Researcher: The target is a BRCT domain-containing protein from Bacillaceae: MKENHSIAGKNFVITGRLSKTRREVASEIIANGGNMMGAVTAKTDYLIIGQRFGNTKTSAAFRHGTYTITEDELYKMIEKEY

The starting nanobody, numbered sequentially along its chain: DVQLQESGGGSVQAGGSLTLSCTASGLTSGFYGMGWYRQAPGKERELIATISSGGITLYKDSVQGRFIITRDNTGDNTKSTVTLQMNRLKPEDTAVYYCNTRGVVTLEQTWGQGTRVTVSS

Modeller: All structures and changes in binding here come from computation, not measurement.

Researcher: What does V104I do in the binder's CDR3?

Modeller: Val104 hydrogen-bonds through its backbone to the target's Tyr46 and rests against Tyr67 and Met77. Predicted affinity hardly moves. Isoleucine keeps that bond and meets Ile69, Glu73 and Met77, but the binder's Val105 loses its own bond to Tyr46, perhaps offsetting any gain. The parent sequence stays.

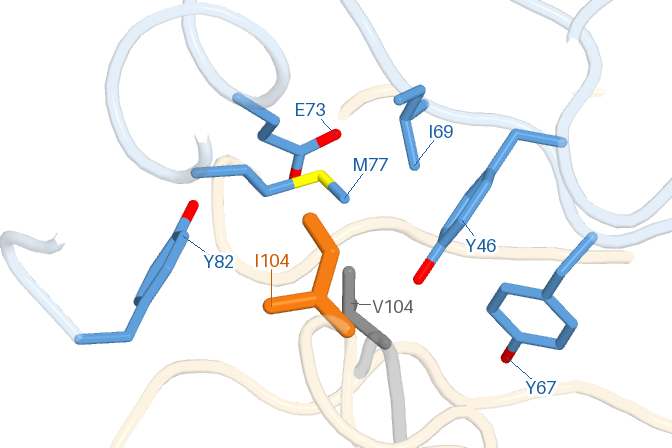
V104I near target Tyr46, Ile69 and Met77, with the old side chain gray, the new orange and target residues blue. In every panel, a dashed line is a polar contact in that particular model; a bond that most other predictions lack is treated as absent in the text.

Researcher: And R102E, in the same loop?

Modeller: Arg102 hydrogen-bonds to the target's Gly65 backbone and lies against Tyr67. Predicted affinity falls, so arginine stays. No reliable binding arrangement emerges, but glutamate probably cannot replace arginine as a hydrogen-bond donor.

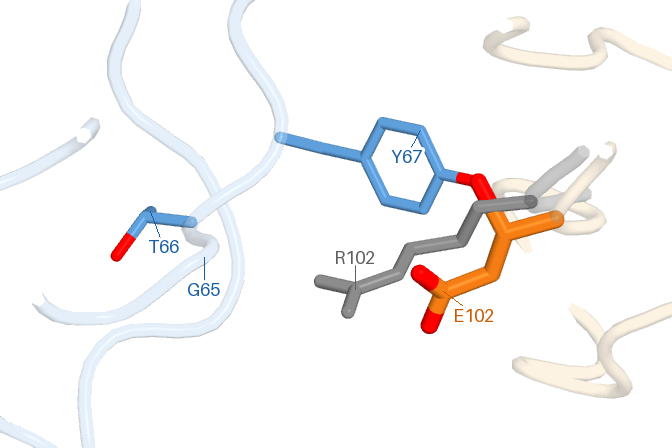
R102E with target Gly65, Thr66 and Tyr67.

Researcher: What about G54E in CDR2?

Modeller: Gly54 makes a backbone hydrogen bond to the target's Glu73. Predicted affinity holds steady, and the mutation is set aside. Glutamate forms a salt bridge with the target's Lys76 but sits near Asp72, so attraction and repulsion may cancel.

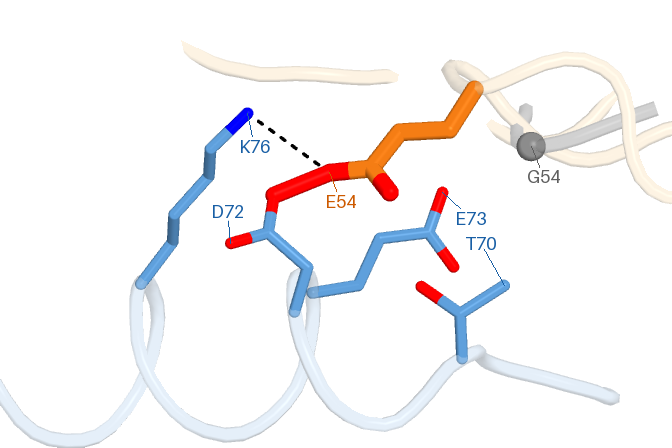
G54E with target Asp72, Glu73 and Lys76.

Researcher: Back in CDR3, how does L107R fare?

Modeller: Leu107 leans on the target's Asp45 and Tyr46. Predicted affinity increases sharply, making this the parent sequence. Arginine retains both contacts and adds a salt bridge to Asp45, a hydrogen bond to its backbone, and a backbone bond to Tyr67. A long, positive side chain seems to suit this acidic spot beside aromatic rings.

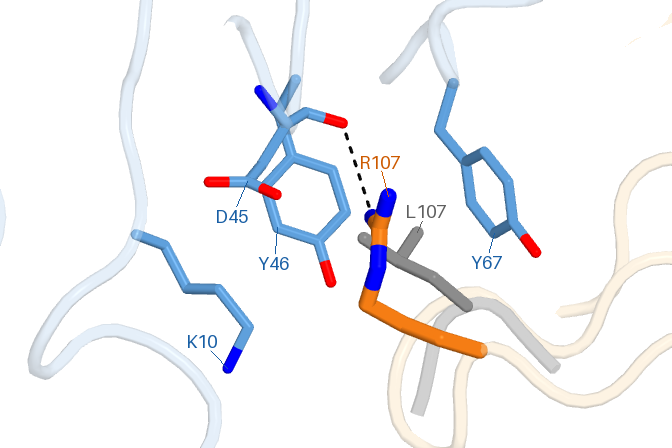
L107R with target Asp45, Tyr46 and Tyr67.

Researcher: Suppose we take G30I+R107N.

Modeller: Gly30 in CDR1 only grazes the target's Tyr82, while Arg107 makes the bonds just described. The pair is predicted to destabilize the complex severely and is dropped. The binder has no dependable placement. Losing the salt bridge is a plausible cause, though Ile30 could contribute.

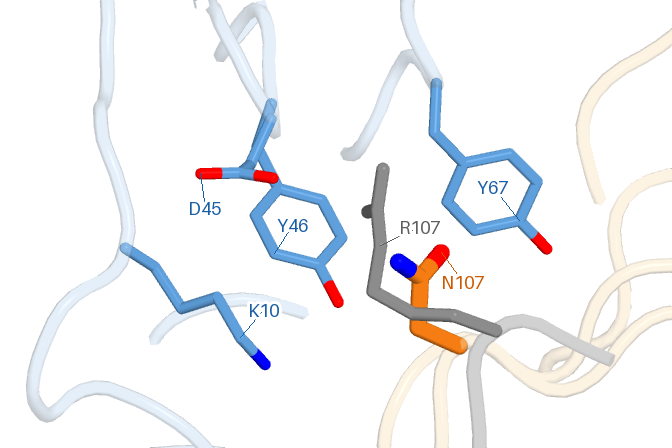
R107N with target Asp45, Tyr46 and Tyr67.

Researcher: What happens with V105T?

Modeller: Val105 in CDR3 sits against the target's Tyr82. Predicted affinity decreases, so valine remains. Threonine merely brushes Ser6, Tyr46 and Met77. Its shape is similar, but a hydroxyl replacing a methyl probably weakens the nonpolar contact.

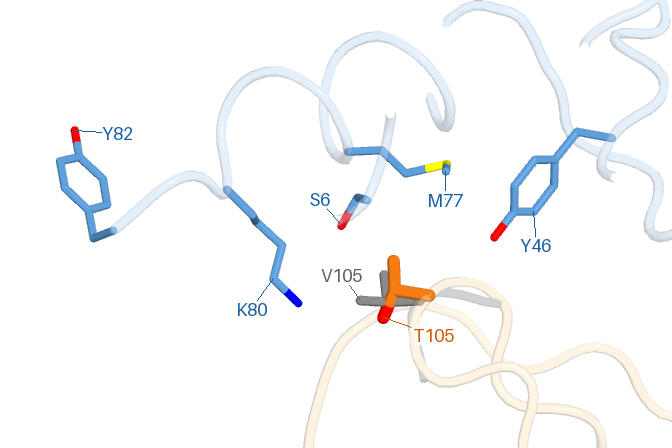
V105T with target Ser6, Tyr46, Met77 and Tyr82.

Researcher: How does V104I behave with Arg107 present?

Modeller: Here Val104 touches the target's Tyr46, Ile69 and Met77, with its backbone bonded to Tyr46. Predicted affinity is essentially unchanged, as is the parent sequence. Isoleucine retains the bond and the Ile69 contact, so the extra carbon apparently adds little.

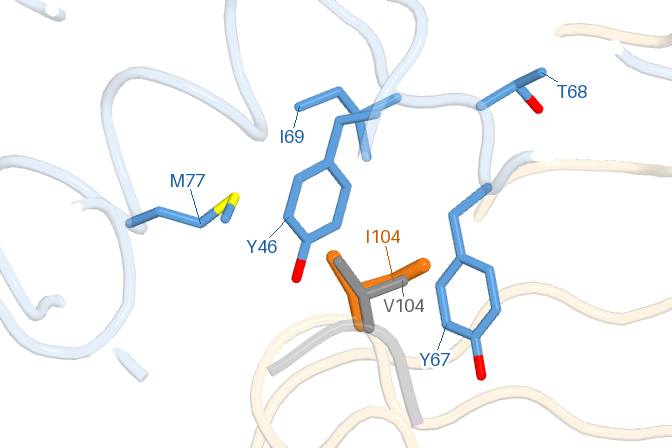
V104I with target Tyr46, Ile69 and Met77.

Researcher: And L58Y+V104P?

Modeller: Leu58 in CDR2 contacts the target's Thr58 and Phe62, and Val104 is as before. Predicted affinity falls steeply, and neither mutation is kept. The binder cannot be placed with certainty. Proline lacks a backbone NH and could disrupt the Tyr46 bond, while tyrosine may be too bulky, but their effects cannot be separated.

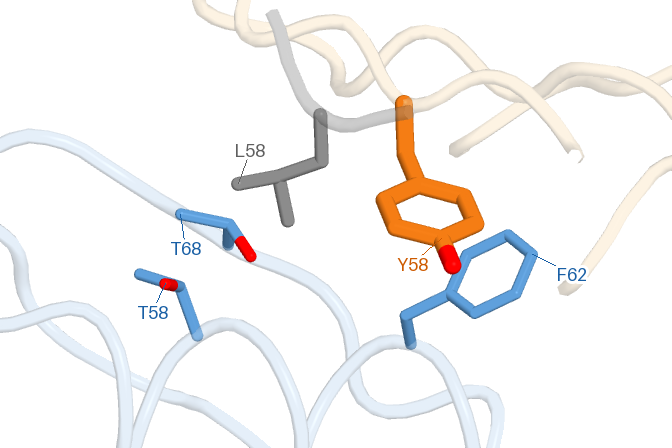
L58Y with target Thr58, Phe62 and Thr68.

Researcher: What comes of S53A+T57A+V104I?

Modeller: In CDR2, Ser53 hydrogen-bonds to the target's Glu73 and Thr57 has no lasting contact. Val104 still meets Tyr46, Ile69 and Met77. Predicted affinity rises, and all three enter the parent sequence. Ala53 bonds to Glu73 through its backbone, Ala57 stays clear of the target, and Ile104 keeps the Tyr46 bond while touching Ile69 and Met77. These contacts don't explain the gain, and no single mutation can be credited.

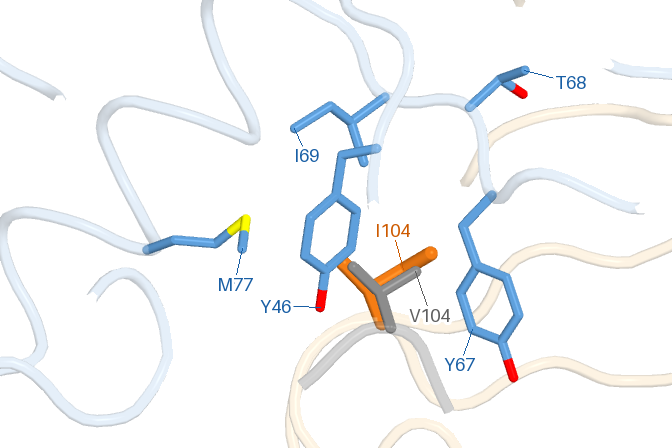
V104I with target Tyr46, Ile69 and Met77.

Researcher: Does I56L make a difference?

Modeller: Ile56 in CDR2 rests on the target's Thr70. The mutation is predicted to stabilize the complex and carries forward. Leucine reaches Ile49 as well, and the binder's Ser52 gains a hydrogen bond to Glu73. Branching farther from the backbone may fit this surface better.

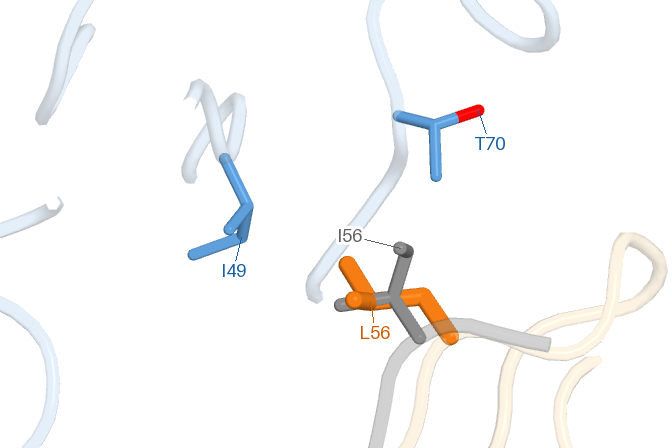
I56L with target Ile49 and Thr70.

Researcher: Next comes G54E+Y59N.

Modeller: Gly54 has its backbone bond to the target's Glu73, and Tyr59, also in CDR2, skims Phe62. Predicted affinity increases, so both are adopted. Asn59 remains peripheral. Glu54 keeps the backbone bond, pairs with Lys76 and hydrogen-bonds to Thr70. That last bond, absent in its earlier round, may help outweigh repulsion from Asp72 and Glu73, though this round alone cannot assign credit.

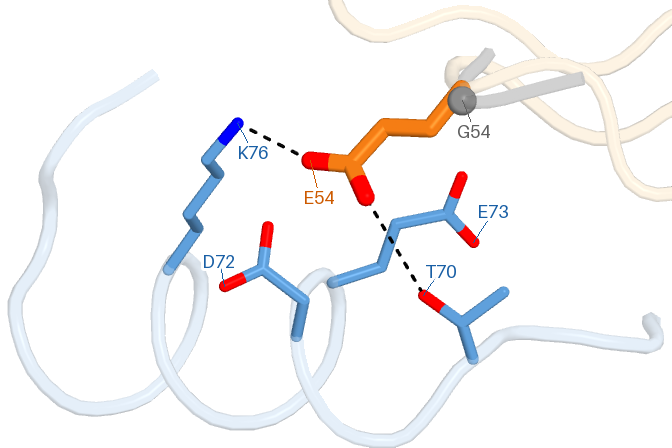
G54E with target Thr70, Asp72, Glu73 and Lys76.

Researcher: How about S52Y?

Modeller: Ser52 in CDR2 hydrogen-bonds to the target's Glu73. Predicted affinity decreases greatly, and serine stays. Tyrosine presses against Glu73 and Lys76 without that bond, and the binder shifts, its Phe31 leaving Glu73 and Met77 and its framework Leu47 leaving Phe62. The ring probably needs more room than the site offers.

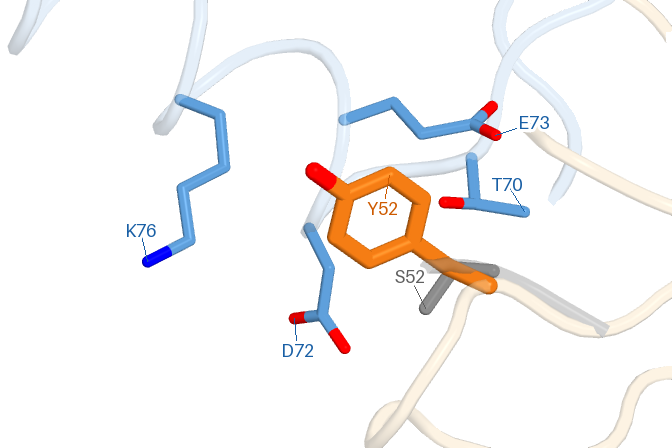
S52Y with target Glu73 and Lys76, the old binder overlaid on the new pose.

Researcher: And E108W in CDR3?

Modeller: Glu108 makes only glancing contact with the target's Tyr67. The swap is predicted to destabilize the complex and is discarded. Tryptophan gets no better hold, while the binder's Arg107 loses its Lys10 contact and Tyr67 bond, and Ile104 leaves Met77. The cost may come from rearranging the loop.

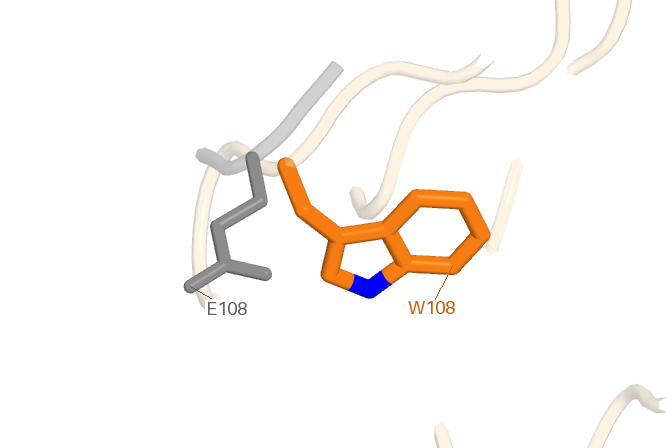
E108W, with no target residue near enough to be drawn.

Researcher: What if position 59 reverts, with N59Y?

Modeller: Asn59 scarcely reaches the target's Phe62. Predicted affinity stays about level, so asparagine remains. Tyrosine is just as peripheral, which suggests that Glu54 supplies the gain from G54E+Y59N.

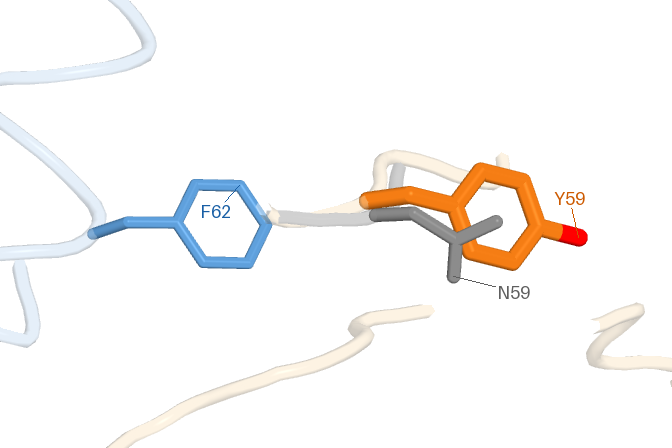
N59Y with target Phe62.

Researcher: What does R102P do?

Modeller: Arg102 still bonds to the target's Gly65 backbone and lies along Tyr67. Predicted affinity falls heavily, and proline is rejected. The binder sits differently, with Pro102 just brushing Thr68. Like glutamate, proline lacks arginine's reach and donor groups, and it may also distort CDR3.

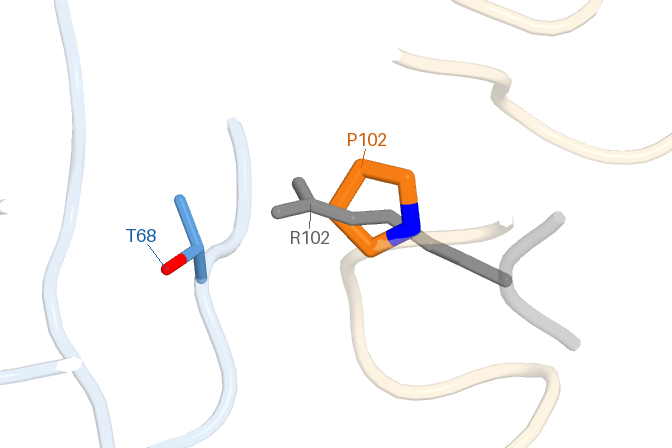
R102P with target Thr68, the old binder overlaid on the new pose.

Researcher: And F31V in CDR1?

Modeller: Phe31 spans the target's Glu73, Lys76, Met77 and Tyr82. Predicted affinity shows little change, and the parent sequence stands. Valine keeps only Tyr82, so the ring's other contacts seem to contribute little.

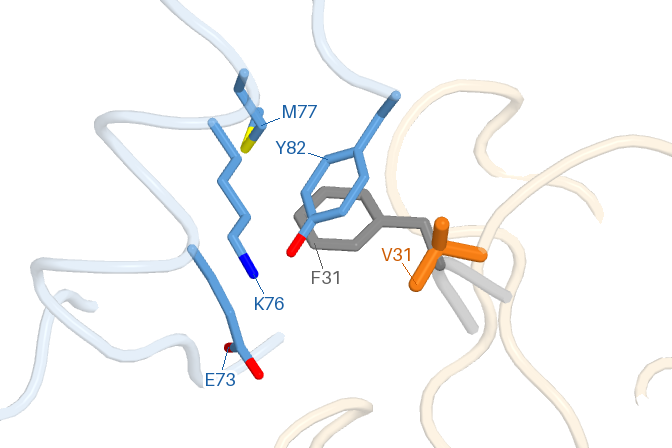
F31V with target Glu73, Lys76, Met77 and Tyr82.

Researcher: Consider I104W+V105W+R107K.

Modeller: Ile104 bonds to the target's Tyr46 and touches Ile69 and Met77, Val105 meets Ser6 and Tyr82, and Arg107 engages Lys10, Asp45, Tyr46 and Tyr67. The trio is predicted to destabilize the complex strongly and is not kept. Trp104 loses Ile69, Trp105 loses Ser6, and Lys107 keeps the salt bridge but leaves both tyrosines. Crowding and the loss of arginine's broader contacts could both matter.

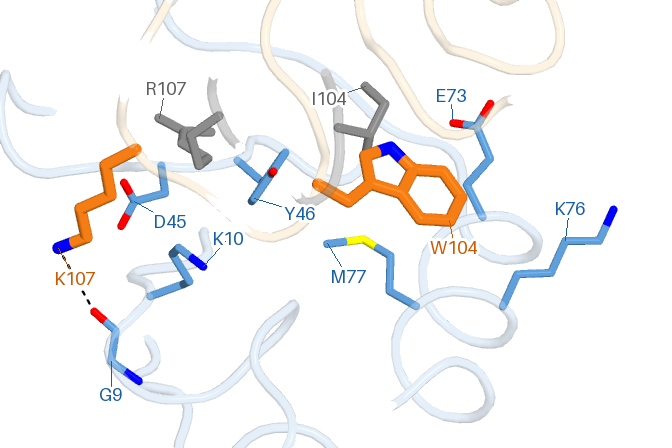
I104W and R107K with target Lys10, Asp45, Tyr46 and Met77.

Researcher: How does E54Q+L58Q+I104L turn out?

Modeller: Glu54 pairs with the target's Lys76, Leu58 contacts Ile49, Phe53, Phe62 and Thr68, and Ile104 meets Ile69 and Met77. Predicted affinity decreases substantially, so all three are dropped. Gln54 gains a hydrogen bond to Asp72 but forfeits the salt bridge, Gln58 puts a polar amide among hydrophobic residues, and Leu104 loses Ile69. Any of these might be responsible.

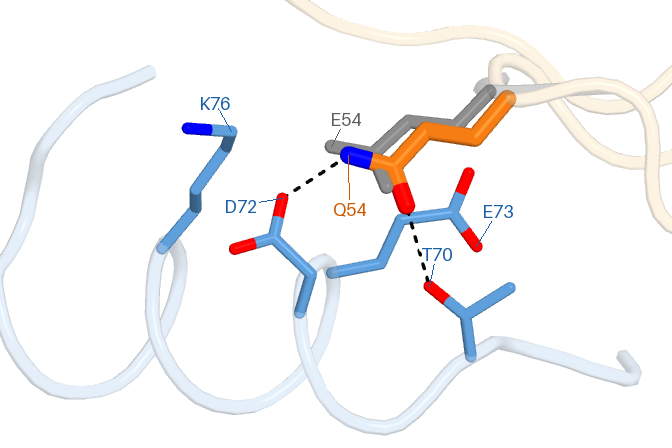
E54Q with target Thr70, Asp72, Glu73 and Lys76.

Researcher: And L58M?

Modeller: Leu58 lies among the target's Ile49, Phe53, Phe62 and Thr68. Predicted affinity is much the same, and leucine stays. Methionine retains those contacts and adds Thr58, suggesting that either nonpolar side chain fits.

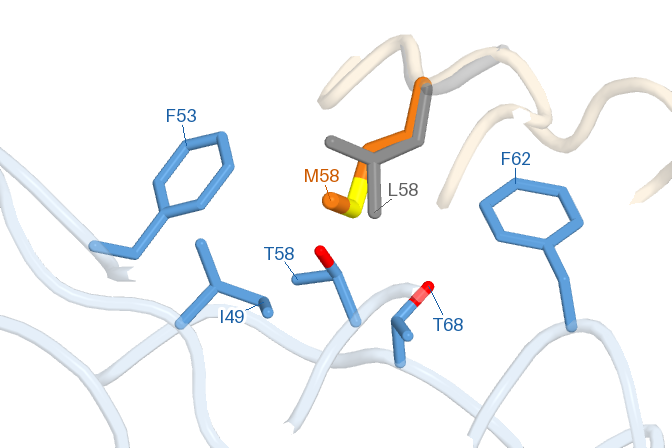
L58M with target Ile49, Phe53, Thr58, Phe62 and Thr68.

Researcher: Which design is best overall?

Modeller: The one carrying S53A+G54E+I56L+T57A+Y59N+V104I+L107R, with predicted affinity far above the start and a confidently modelled interface: DVQLQESGGGSVQAGGSLTLSCTASGLTSGFYGMGWYRQAPGKERELIATISAEGLALNKDSVQGRFIITRDNTGDNTKSTVTLQMNRLKPEDTAVYYCNTRGIVTREQTWGQGTRVTVSS

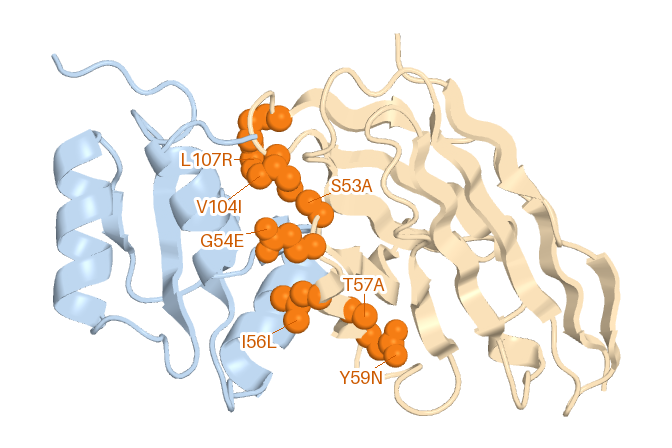
The final complex, with the target pale blue, the binder pale orange and side chains differing from the start as orange spheres.

Researcher: What does this target want from a binder?

Modeller: In CDR3, the predictions favor Arg107 against the target's Asp45, Tyr46 and Tyr67, the largest single gain, and Arg102 reaching the Gly65 backbone. Between them, they favor valine or isoleucine at 104, backbone-bonded to Tyr46, and nonpolar Val105 against Tyr82.

In CDR2, they favor small, polar Ser52 beside the target's Glu73, Glu54 reaching Lys76 and Thr70, Leu56 against Ile49, and leucine or methionine at 58 among Ile49, Phe53 and Phe62. Binder positions 31 and 59 tolerate the alternatives tried.

They disfavor glutamate or proline at 102, threonine at 105, and large rings at 52 or 108. Replacing Arg107, putting proline or tryptophan at 104, and putting tyrosine or glutamine at 58 also look risky, though that evidence comes only from combined mutations.